# A Helical Minibinder on a HEAT Repeat Protein: A Case Study in Interface Chemistry

The target is a HEAT repeat domain-containing protein from Verrucomicrobiota, and the sequence shown may be only one domain of it. HEAT repeats are built from paired helices, which often stack into surfaces that other proteins recognize. The binder is a minibinder of 64 residues. Everything below is computed, not measured: the structures are models, and each outcome is a prediction of binding taken from a model's own scoring of the interface.

Target sequence: MRISRQQKLWTAWGGCALLIAMLAIAYFSGHIQFMNPANALRSQAEPDRFDGLIYIANKGTEGRRWQYLVIQTLSNDPSPDIREMAVITLRELGKDAESMKCLRKCLATEKEAIVKEAIKDLLWQWQP

Starting design: EEEEEEADEELTDEEMQARIPAAVAAGILASGGKPTLPEIGEIYRKAVRNVLRERLRRARRRKQ

Backbone model:
Amino acid sequence: MRISRQQKLWTAWGGCALLIAMLAIAYFSGHIQFMNPANALRSQAEPDRFDGLIYIANKGTEGRRWQYLVIQTLSNDPSPDIREMAVITLRELGKDAESMKCLRKCLATEKEAIVKEAIKDLLWQWQP
Amino acid sequence: EEEEEEADEELTDEEMQARIPAAVAAGILASGGKPTLPEIGEIYRKAVRNVLRERLRRARRRKQ
Repeated sequence: MRISRQQKLWTAWGGCALLIAMLAIAYFSGHIQFMNPANALRSQAEPDRFDGLIYIANKGTEGRRWQYLVIQTLSNDPSPDIREMAVITLRELGKDAESMKCLRKCLATEKEAIVKEAIKDLLWQWQP
Repeated sequence: EEEEEEADEELTDEEMQARIPAAVAAGILASGGKPTLPEIGEIYRKAVRNVLRERLRRARRRKQ
């Protein structure tokens, strides 16, 4: 009787949700790991474009080979969620002069507050 | 009463890795416990975005 039945049930429910979450993460991250991010970013489906950005962000500085696509997405994607994720992805690629140039240009024309704030945050973080 | 700790430090990669499973688990529980696979996908994407967004925002609080 060291653990009450109620504590066992609560622990089991928390454990089940965490196990399901970890299986989901493994499934989606595994799917993303095999993805071609260039194809994903051309998709008409917003979740595919988002997953392409996750792929690139997960590469860290190695993802700079796709920097051009991330910049293009920030500039042109119709979804503010995707444009914000592009800014987040640029942060994960690391400080870079080309990224900063794009961020300044996009800040001047961006209309959505969530994207503007992300750009400001990154430019502020990257300032000398 | 409690201190604001998140404003002083960047999230490390280890802290992010720990937060994503918890955020996904919370989203699954909030969805009523039986979300479809596409719904779980959106919970995952939101969790990733939110954790990475927080890392971006905390970093803006650079020490002067």

The starting design sits on the target with two of its helices. Helix 2 lies over a greasy stretch of target helix: binder Ile20, Pro21 and Val24 meet target Ile25, while Ala25, Ile28 and Leu29 reach target Ala17, Ile20 and Ala21. Helix 3 makes the longer contact. Near its start, Leu37, Ile40 and Tyr44 gather around target Phe28. Further along, Val48 and Leu52 touch target Ile54 and Ile88, and Leu56 rests among Arg91, Ala118, Asp121 and Leu122. Binder arginines line the same helix and pair with target acids: Arg45 with Asp51, Arg49 with Asp81, Arg53 with Glu84, Arg55 with Glu92 and Arg60 with Asp121.

Each trial alters the parent sequence, meaning the best design so far. A variant replaces its parent only when it is predicted to be better.

## Trial 1: Leu37Tyr

The change Leu37Tyr, at the start of helix 3, comes out behind the parent sequence in the prediction. Leucine 37 touches both Tyr27 and Phe28 of the target. Tyrosine keeps to Tyr27, adding a hydrogen bond there, but gives up Phe28. The new polar contact probably does not repay the lost greasy one. The parent sequence stays as it was.

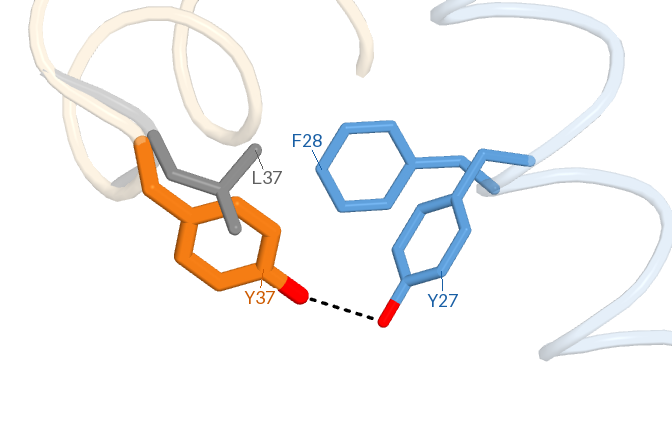
Close-up of Leu37Tyr beside target Tyr27 and Phe28, with the old side chain in gray, the new one in orange and target residues in blue. Only one of the repeated predictions is pictured each time, with dashes for its possible hydrogen bonds; the text counts only contacts that most of the models share.

## Trial 2: Arg60Trp and Arg62Gln

Two changes near the end of helix 3, Arg60Trp and Arg62Gln, are made together, and the variant scores level with the parent sequence. Arginine 60 lies against target Asp121 and Trp124 and forms a salt bridge with the aspartate. Tryptophan keeps only the contact with Trp124. Residue 62 has no lasting contact with the target in either form. Aromatic contact with Trp124 may offset the lost charge pairing. Neither change is carried forward.

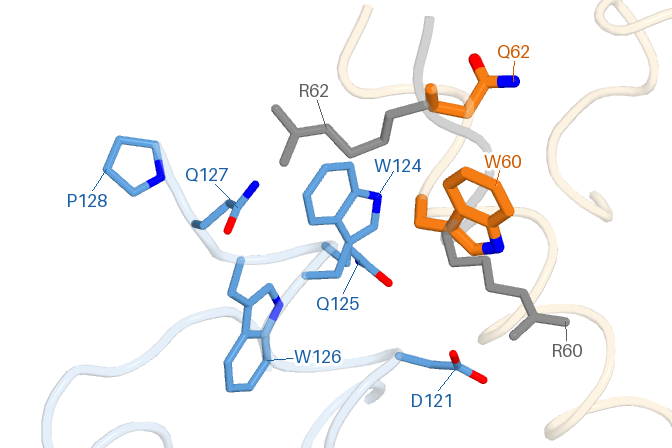
Close-up of Arg60Trp and Arg62Gln near target Asp121, Trp124 and Gln125.

## Trial 3: Tyr44Leu and Arg60Tyr

This trial pairs Tyr44Leu, in the middle of helix 3, with Arg60Tyr near its end. The double variant is inferior to the parent sequence by the score. Leucine 44 still meets target Ile25 and Phe28, as tyrosine does. Tyrosine 60 still touches Asp121 and Trp124 but has no salt bridge with Asp121. Elsewhere, binder Val24 loses Ile25, while the Lys63 side chain gains a hydrogen bond to the backbone of target Trp124. The loss of an aromatic ring beside Phe28 may matter, but the two changes cannot be separated here. The parent sequence is kept.

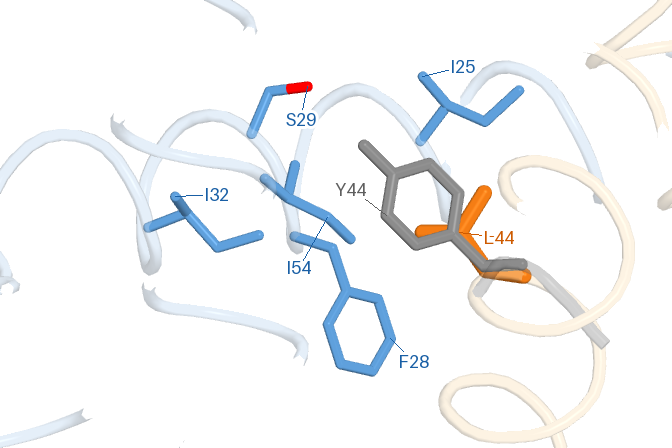
Close-up of Tyr44Leu beside target Ile25 and Phe28.

## Trial 4: Arg55Asp

With Arg55Asp, a change on the later part of helix 3, the design underperforms its parent in silico. Arginine 55 bridges to target Glu92 and also lies along Arg91, a neighbor of its own charge. Aspartate reverses the pairing: it bridges to Arg91 and leaves Glu92 without its partner. Binder Leu52 also loses its contact with Glu92, while Arg49 gains one with Asp81. One salt bridge replaces another, so the shorter side chain's smaller contact is a possible reason for the poorer result. Arginine remains at 55.

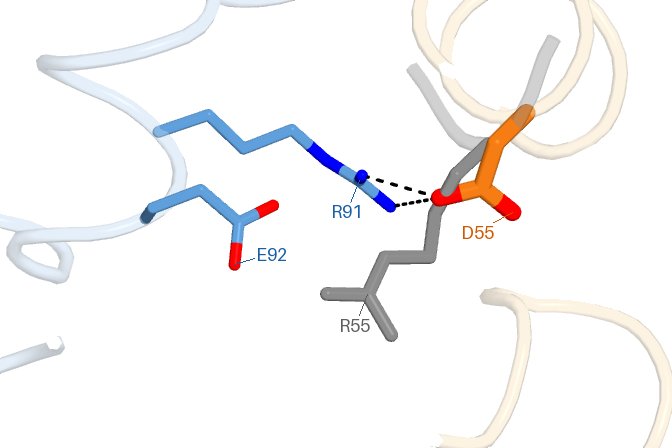
Close-up of Arg55Asp between target Arg91 and Glu92.

## Trial 5: Leu37Tyr and Arg49Thr

Leu37Tyr returns, now joined by Arg49Thr in the middle of helix 3, and the pair comes out behind in the prediction. Tyrosine 37 again keeps Tyr27 and loses Phe28, this time without a hydrogen bond. Threonine 49 still touches target Phe50, but it has no charge to pair with Asp81. Leu37Tyr is also predicted to be worse when made alone, so how much the threonine adds to the loss stays open. Both changes are dropped.

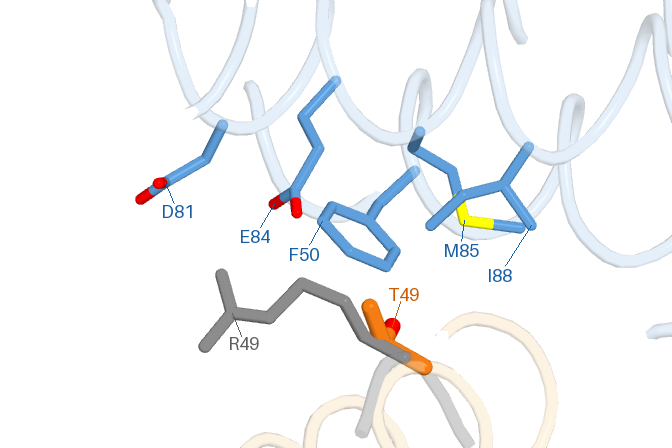
Close-up of Arg49Thr near target Phe50, Asp81 and Glu84.

## Trial 6: Tyr44Trp

Here the change is Tyr44Trp, one aromatic residue for a larger one, and the variant is inferior by the score. Tyrosine 44 rests against target Ile25 and Phe28. Tryptophan keeps Phe28, loses Ile25 and reaches Ile32 and Ile54 instead. Its neighbors shift too: Val48 loses Ile54, Arg55 loses its contact with Arg91, and Leu52 exchanges Glu92 for Met85. Leu29 and Arg49 gain contacts with Trp13 and Asp81. The extra bulk probably disturbs an arrangement that suits tyrosine. Tyrosine stays.

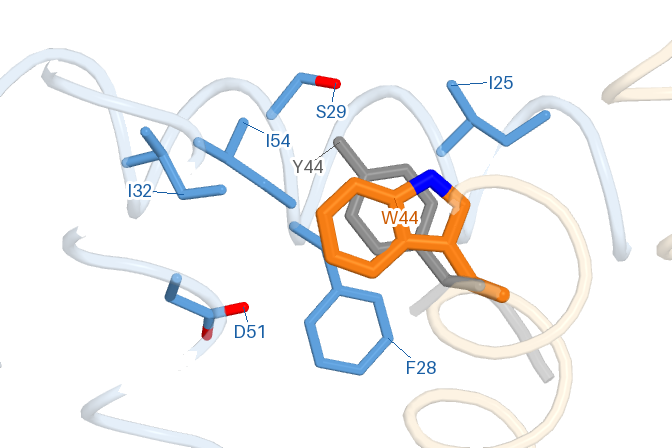
Close-up of Tyr44Trp among target Ile25, Phe28, Ile32 and Ile54.

## Trial 7: Tyr44Gly

Position 44 is now stripped of its side chain by the change Tyr44Gly, and the variant falls far behind the parent sequence in the prediction. The model no longer places this part of the complex with any confidence, so no contacts can be read for glycine. What is plainly missing is the aromatic side chain that met Ile25 and Phe28 of the target, and its absence is the likely reason. The parent sequence is unchanged.

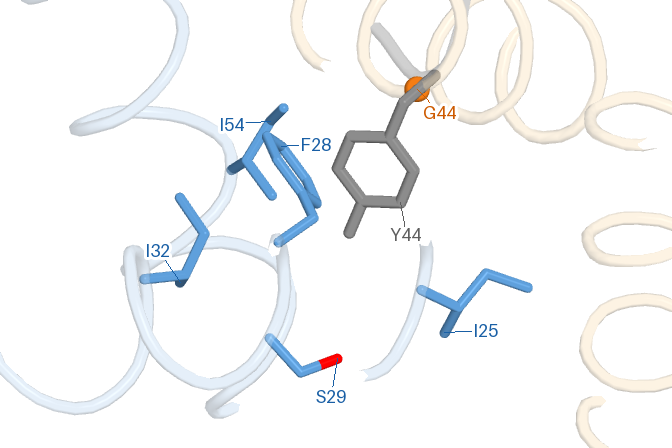
Close-up of Tyr44Gly near target Ile25 and Phe28.

## Trial 8: Arg49Lys

The change Arg49Lys swaps one positive residue for another in the middle of helix 3, and the variant outperforms its parent in silico. Arginine 49 touches target Phe50 and bridges to Asp81. Lysine keeps both interactions, adds a salt bridge with Glu84 and extends its contact to Met85 and Ile88. Binder Arg55 loses its contact with Arg91. The wider contact with greasy target residues is a likely source of the gain. Lysine 49 is carried forward in the new parent sequence.

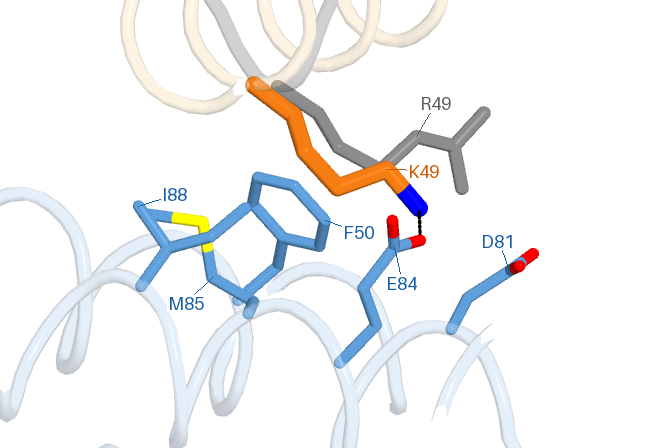
Close-up of Arg49Lys among target Phe50, Asp81, Glu84, Met85 and Ile88.

## Trial 9: Ala25His

On helix 2, the change Ala25His leaves the predicted result essentially where it was. Alanine 25 sits against target Ala17 and Leu18. Histidine keeps both contacts, and its side chain adds a hydrogen bond to the backbone of Gly14. Binder Ile28 gains Trp13 and Ala17, but Ile20 loses Ile25 and Pro21 loses Met22. These gains and losses may simply balance. Alanine is retained.

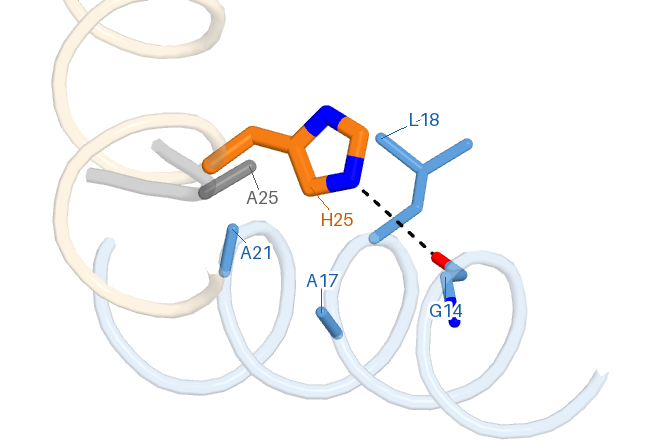
Close-up of Ala25His near target Gly14, Ala17 and Leu18.

## Trial 10: Glu10Leu

Glu10Leu, a change in a loop before helix 2, neither gains nor loses by the score. Glutamate 10 forms a salt bridge with target Arg91. Leucine cannot, and it only grazes Arg91 and Gln125. The salt bridge therefore seems to add little to the prediction, perhaps because it lies away from the greasy center of the interface. Glutamate stays in the parent sequence.

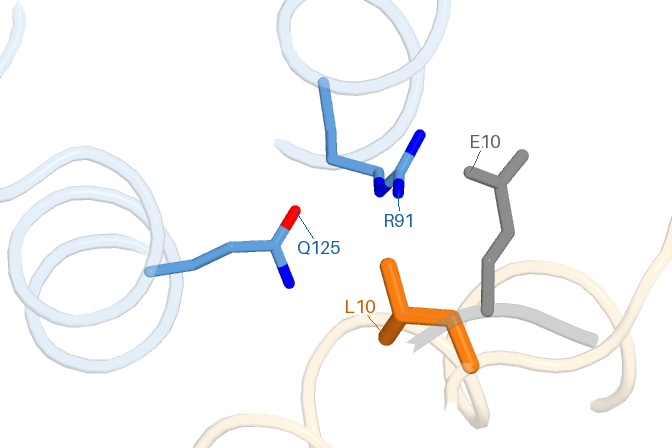
Close-up of Glu10Leu beside target Arg91 and Gln125.

## Trial 11: Arg45Glu

The charge at position 45 on helix 3 is reversed by Arg45Glu, and the variant underperforms in silico. Arginine 45 bridges to target Asp51 while lying against Pro47 and Phe50. Glutamate still touches Phe50, along with Asp51 and Ile54, but now sets a negative charge near the negative Asp51. Binder Leu37 also loses Tyr27. Repulsion in place of attraction is the likely reason. Arginine 45 is kept.

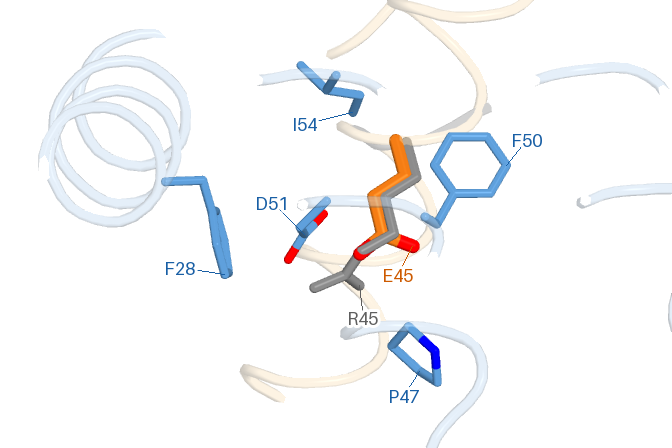
Close-up of Arg45Glu near target Pro47, Phe50 and Asp51.

## Trial 12: Leu56Met

One greasy residue replaces another on the later part of helix 3 in the change Leu56Met, and the result is superior to the parent sequence by the score. Leucine 56 touches target Arg91, Ala118, Asp121 and Leu122. Methionine keeps all of these except Asp121. The residue's own backbone holds a hydrogen bond to Gln125 in both cases. The contacts do not explain the gain, since there is one fewer, though methionine's flexibility may help it settle. Methionine 56 joins lysine 49 in the new parent sequence.

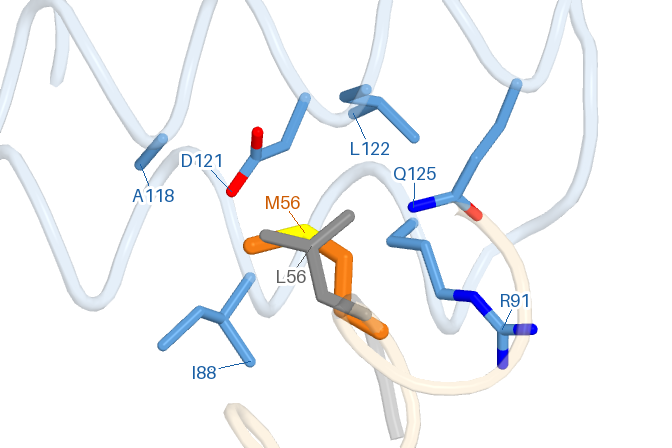
Close-up of Leu56Met among target Arg91, Ala118, Asp121 and Leu122.

## Trial 13: Val24Ala

Val24Ala trims a side chain on helix 2, and the trimmed variant comes out behind in the prediction. Valine 24 fits against target Ala21 and Ile25. Alanine loses Ile25 altogether and keeps only a faint contact with Ala21. The smaller side chain probably leaves greasy surface uncovered. Valine remains in place.

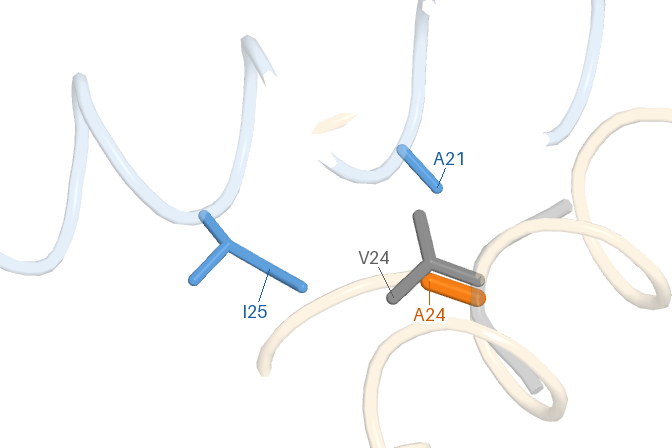
Close-up of Val24Ala beside target Ala21 and Ile25.

## Trial 14: Leu29Glu

At the far end of helix 2, the change Leu29Glu makes no real difference to the predicted outcome. Leucine 29 touches target Trp13 and Ala17. Glutamate keeps Ala17 and loses Trp13. That a charged residue can stand in for a greasy one suggests this position is only loosely engaged. The parent sequence keeps its leucine.

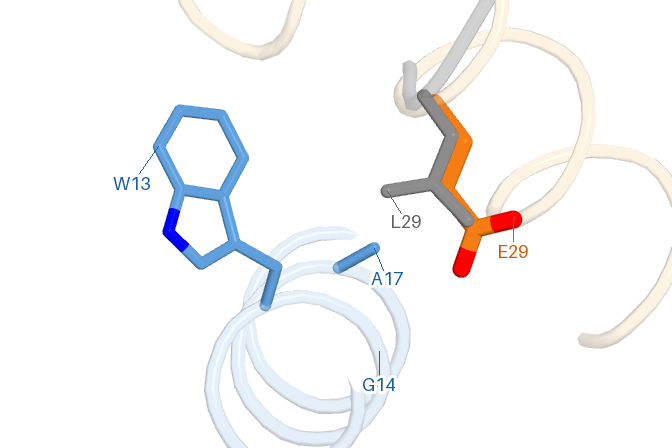
Close-up of Leu29Glu near target Trp13 and Ala17.

## Trial 15: Glu42Arg

The change Glu42Arg, on the early part of helix 3, yields a design on a par with its parent by the score. Glutamate 42 has only a marginal contact with target Pro47, and arginine has no lasting contact at all. Elsewhere, binder Arg53 gains a touch on Ile88. With so little at stake at this position, even a reversed charge seems to matter little. Glutamate is retained.

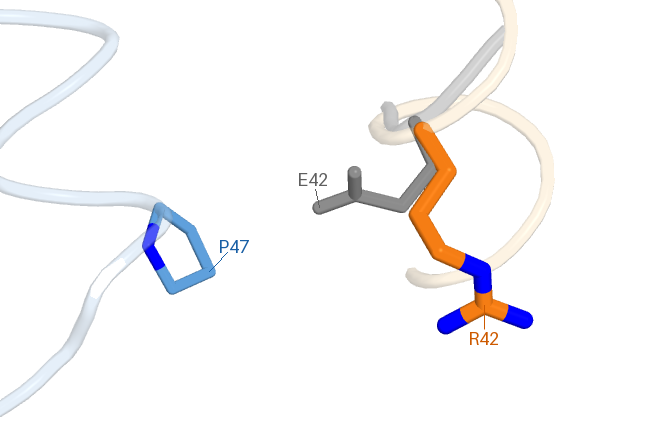
Close-up of Glu42Arg near target Pro47.

## Trial 16: Lys49Ile

Lys49Ile returns to the middle of helix 3 and removes the charge there, and the variant matches the parent sequence in the prediction. Lysine 49 bridges to target Asp81 and Glu84 while lying against Phe50, Glu84, Met85 and Ile88. Isoleucine gives up both salt bridges but keeps Phe50, Met85 and Ile88. Greasy contact appears able to make up for the lost charge pairs. Lysine stays.

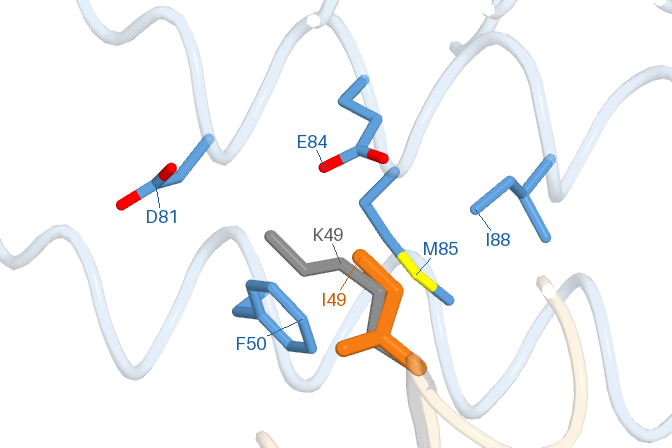
Close-up of Lys49Ile among target Phe50, Asp81, Glu84, Met85 and Ile88.

## Trial 17: Leu52Phe and Arg60His

Two changes on helix 3, Leu52Phe and Arg60His, are made together, and the double variant outperforms the parent sequence in silico. Leucine 52 touches target Ile88 and Glu92. Phenylalanine keeps both and reaches Ala57 as well. Histidine 60 stays against Asp121 and Trp124 but loses arginine's salt bridge with Asp121 and its contact with Gln125. On helix 2, Ala25 loses Ala17. The larger aromatic residue at 52 may account for the gain, but the trial does not separate the two changes. Both are carried forward.

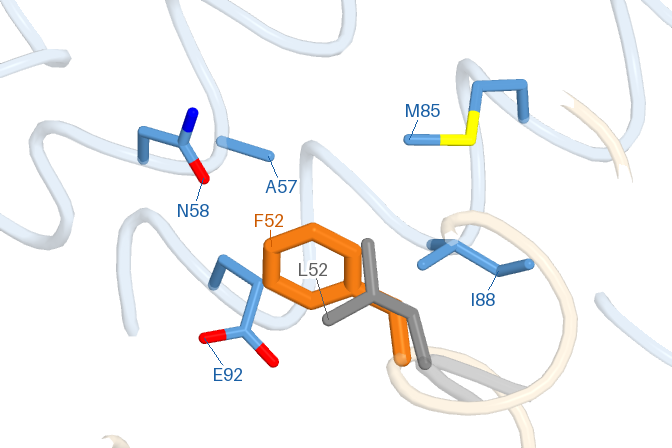
Close-up of Leu52Phe beside target Ala57, Ile88 and Glu92.

## Trial 18: Leu29Glu

Leu29Glu is tried again, now on the updated parent sequence, and once more the score barely moves. Leucine 29 touches only target Ala17 in this setting, and glutamate does the same. Binder Ala25 regains Ala17, while Lys63 loses Gln127. With the direct contact unchanged, a level result is unsurprising. Leucine is kept.

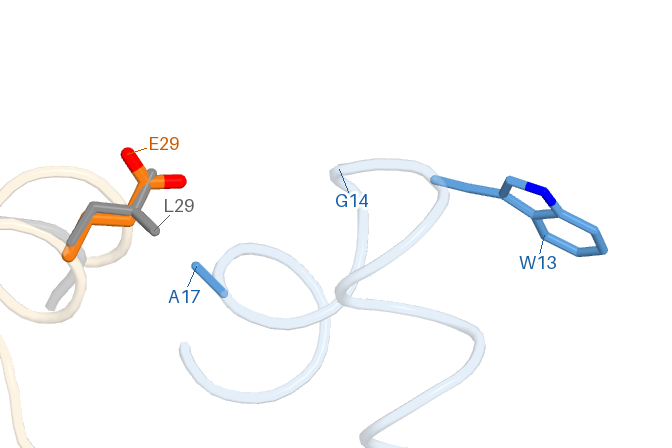
Close-up of Leu29Glu in the updated parent sequence, near target Ala17.

## Trial 19: Ile20Val

The change Ile20Val shortens a greasy side chain at the start of helix 2, and the variant performs about as well as its parent in silico. Both residues rest against target Ile25. Binder Ala25 gains Ala17 and Phe52 gains Met85, without a visible benefit. Valine is probably still large enough to cover Ile25. The parent sequence keeps isoleucine.

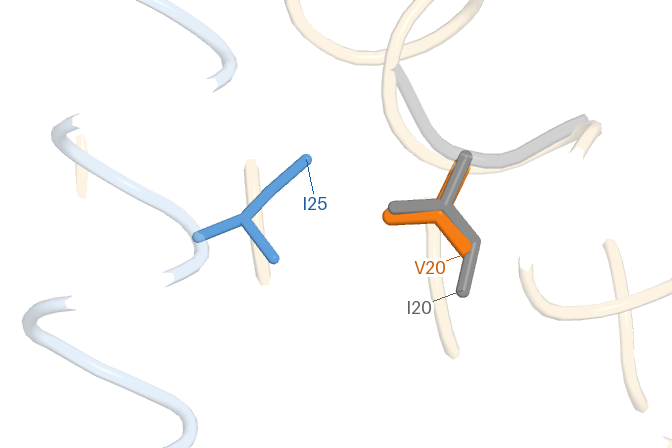
Close-up of Ile20Val beside target Ile25.

## The best design

The overall best is the parent sequence that emerges from trial 17. It carries Arg49Lys, Leu56Met, Leu52Phe and Arg60His, and it is far superior to the starting design by the score. The model is confident in its predicted interface.

Final design: EEEEEEADEELTDEEMQARIPAAVAAGILASGGKPTLPEIGEIYRKAVKNVFRERMRRAHRRKQ

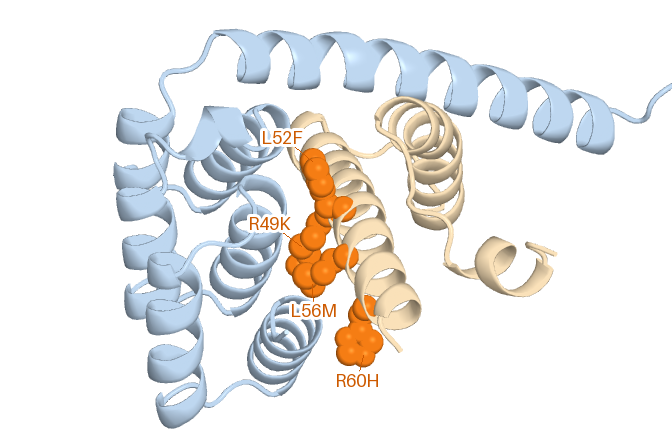
The whole final complex, with the target in pale blue, the binder in pale orange and the changed side chains as orange spheres.

## What this target wants from a binder

The predictions favor a binder that covers the target's greasy helical surface first and places charge with care around it.

Position 44 stands out. Tyrosine, set against target Ile25 and Phe28, is favored over tryptophan and, by a wide margin, over glycine. Leucine also fares worse, though only in company with another change. At 37, leucine is preferred to tyrosine, which loses Phe28. On helix 2, position 24 wants valine rather than alanine, to cover Ile25, while position 20 accepts isoleucine or valine.

Further along helix 3, position 49 wants a side chain that reaches Phe50, Met85 and Ile88. Lysine is predicted to be better than arginine, and isoleucine equals lysine, so charge is not essential there. Threonine fares poorly, but only alongside Leu37Tyr. Methionine is favored over leucine at 56, for reasons the contacts leave unclear. Phenylalanine at 52 looks promising beside Ala57 and Ile88, though it shares its gain with histidine at 60. Position 60 seems not to need its salt bridge with Asp121, provided contact with Trp124 remains.

Charge matters most clearly at 45, where arginine faces Asp51 and glutamate should be avoided. Arginine is also favored over aspartate at 55, near Glu92. Positions 10, 25, 29 and 42 tolerate the changes tried, which leaves them free for other design needs.

The main things to avoid are a missing or oversized side chain at 44, a trimmed one at 24, and negative charge facing Asp51.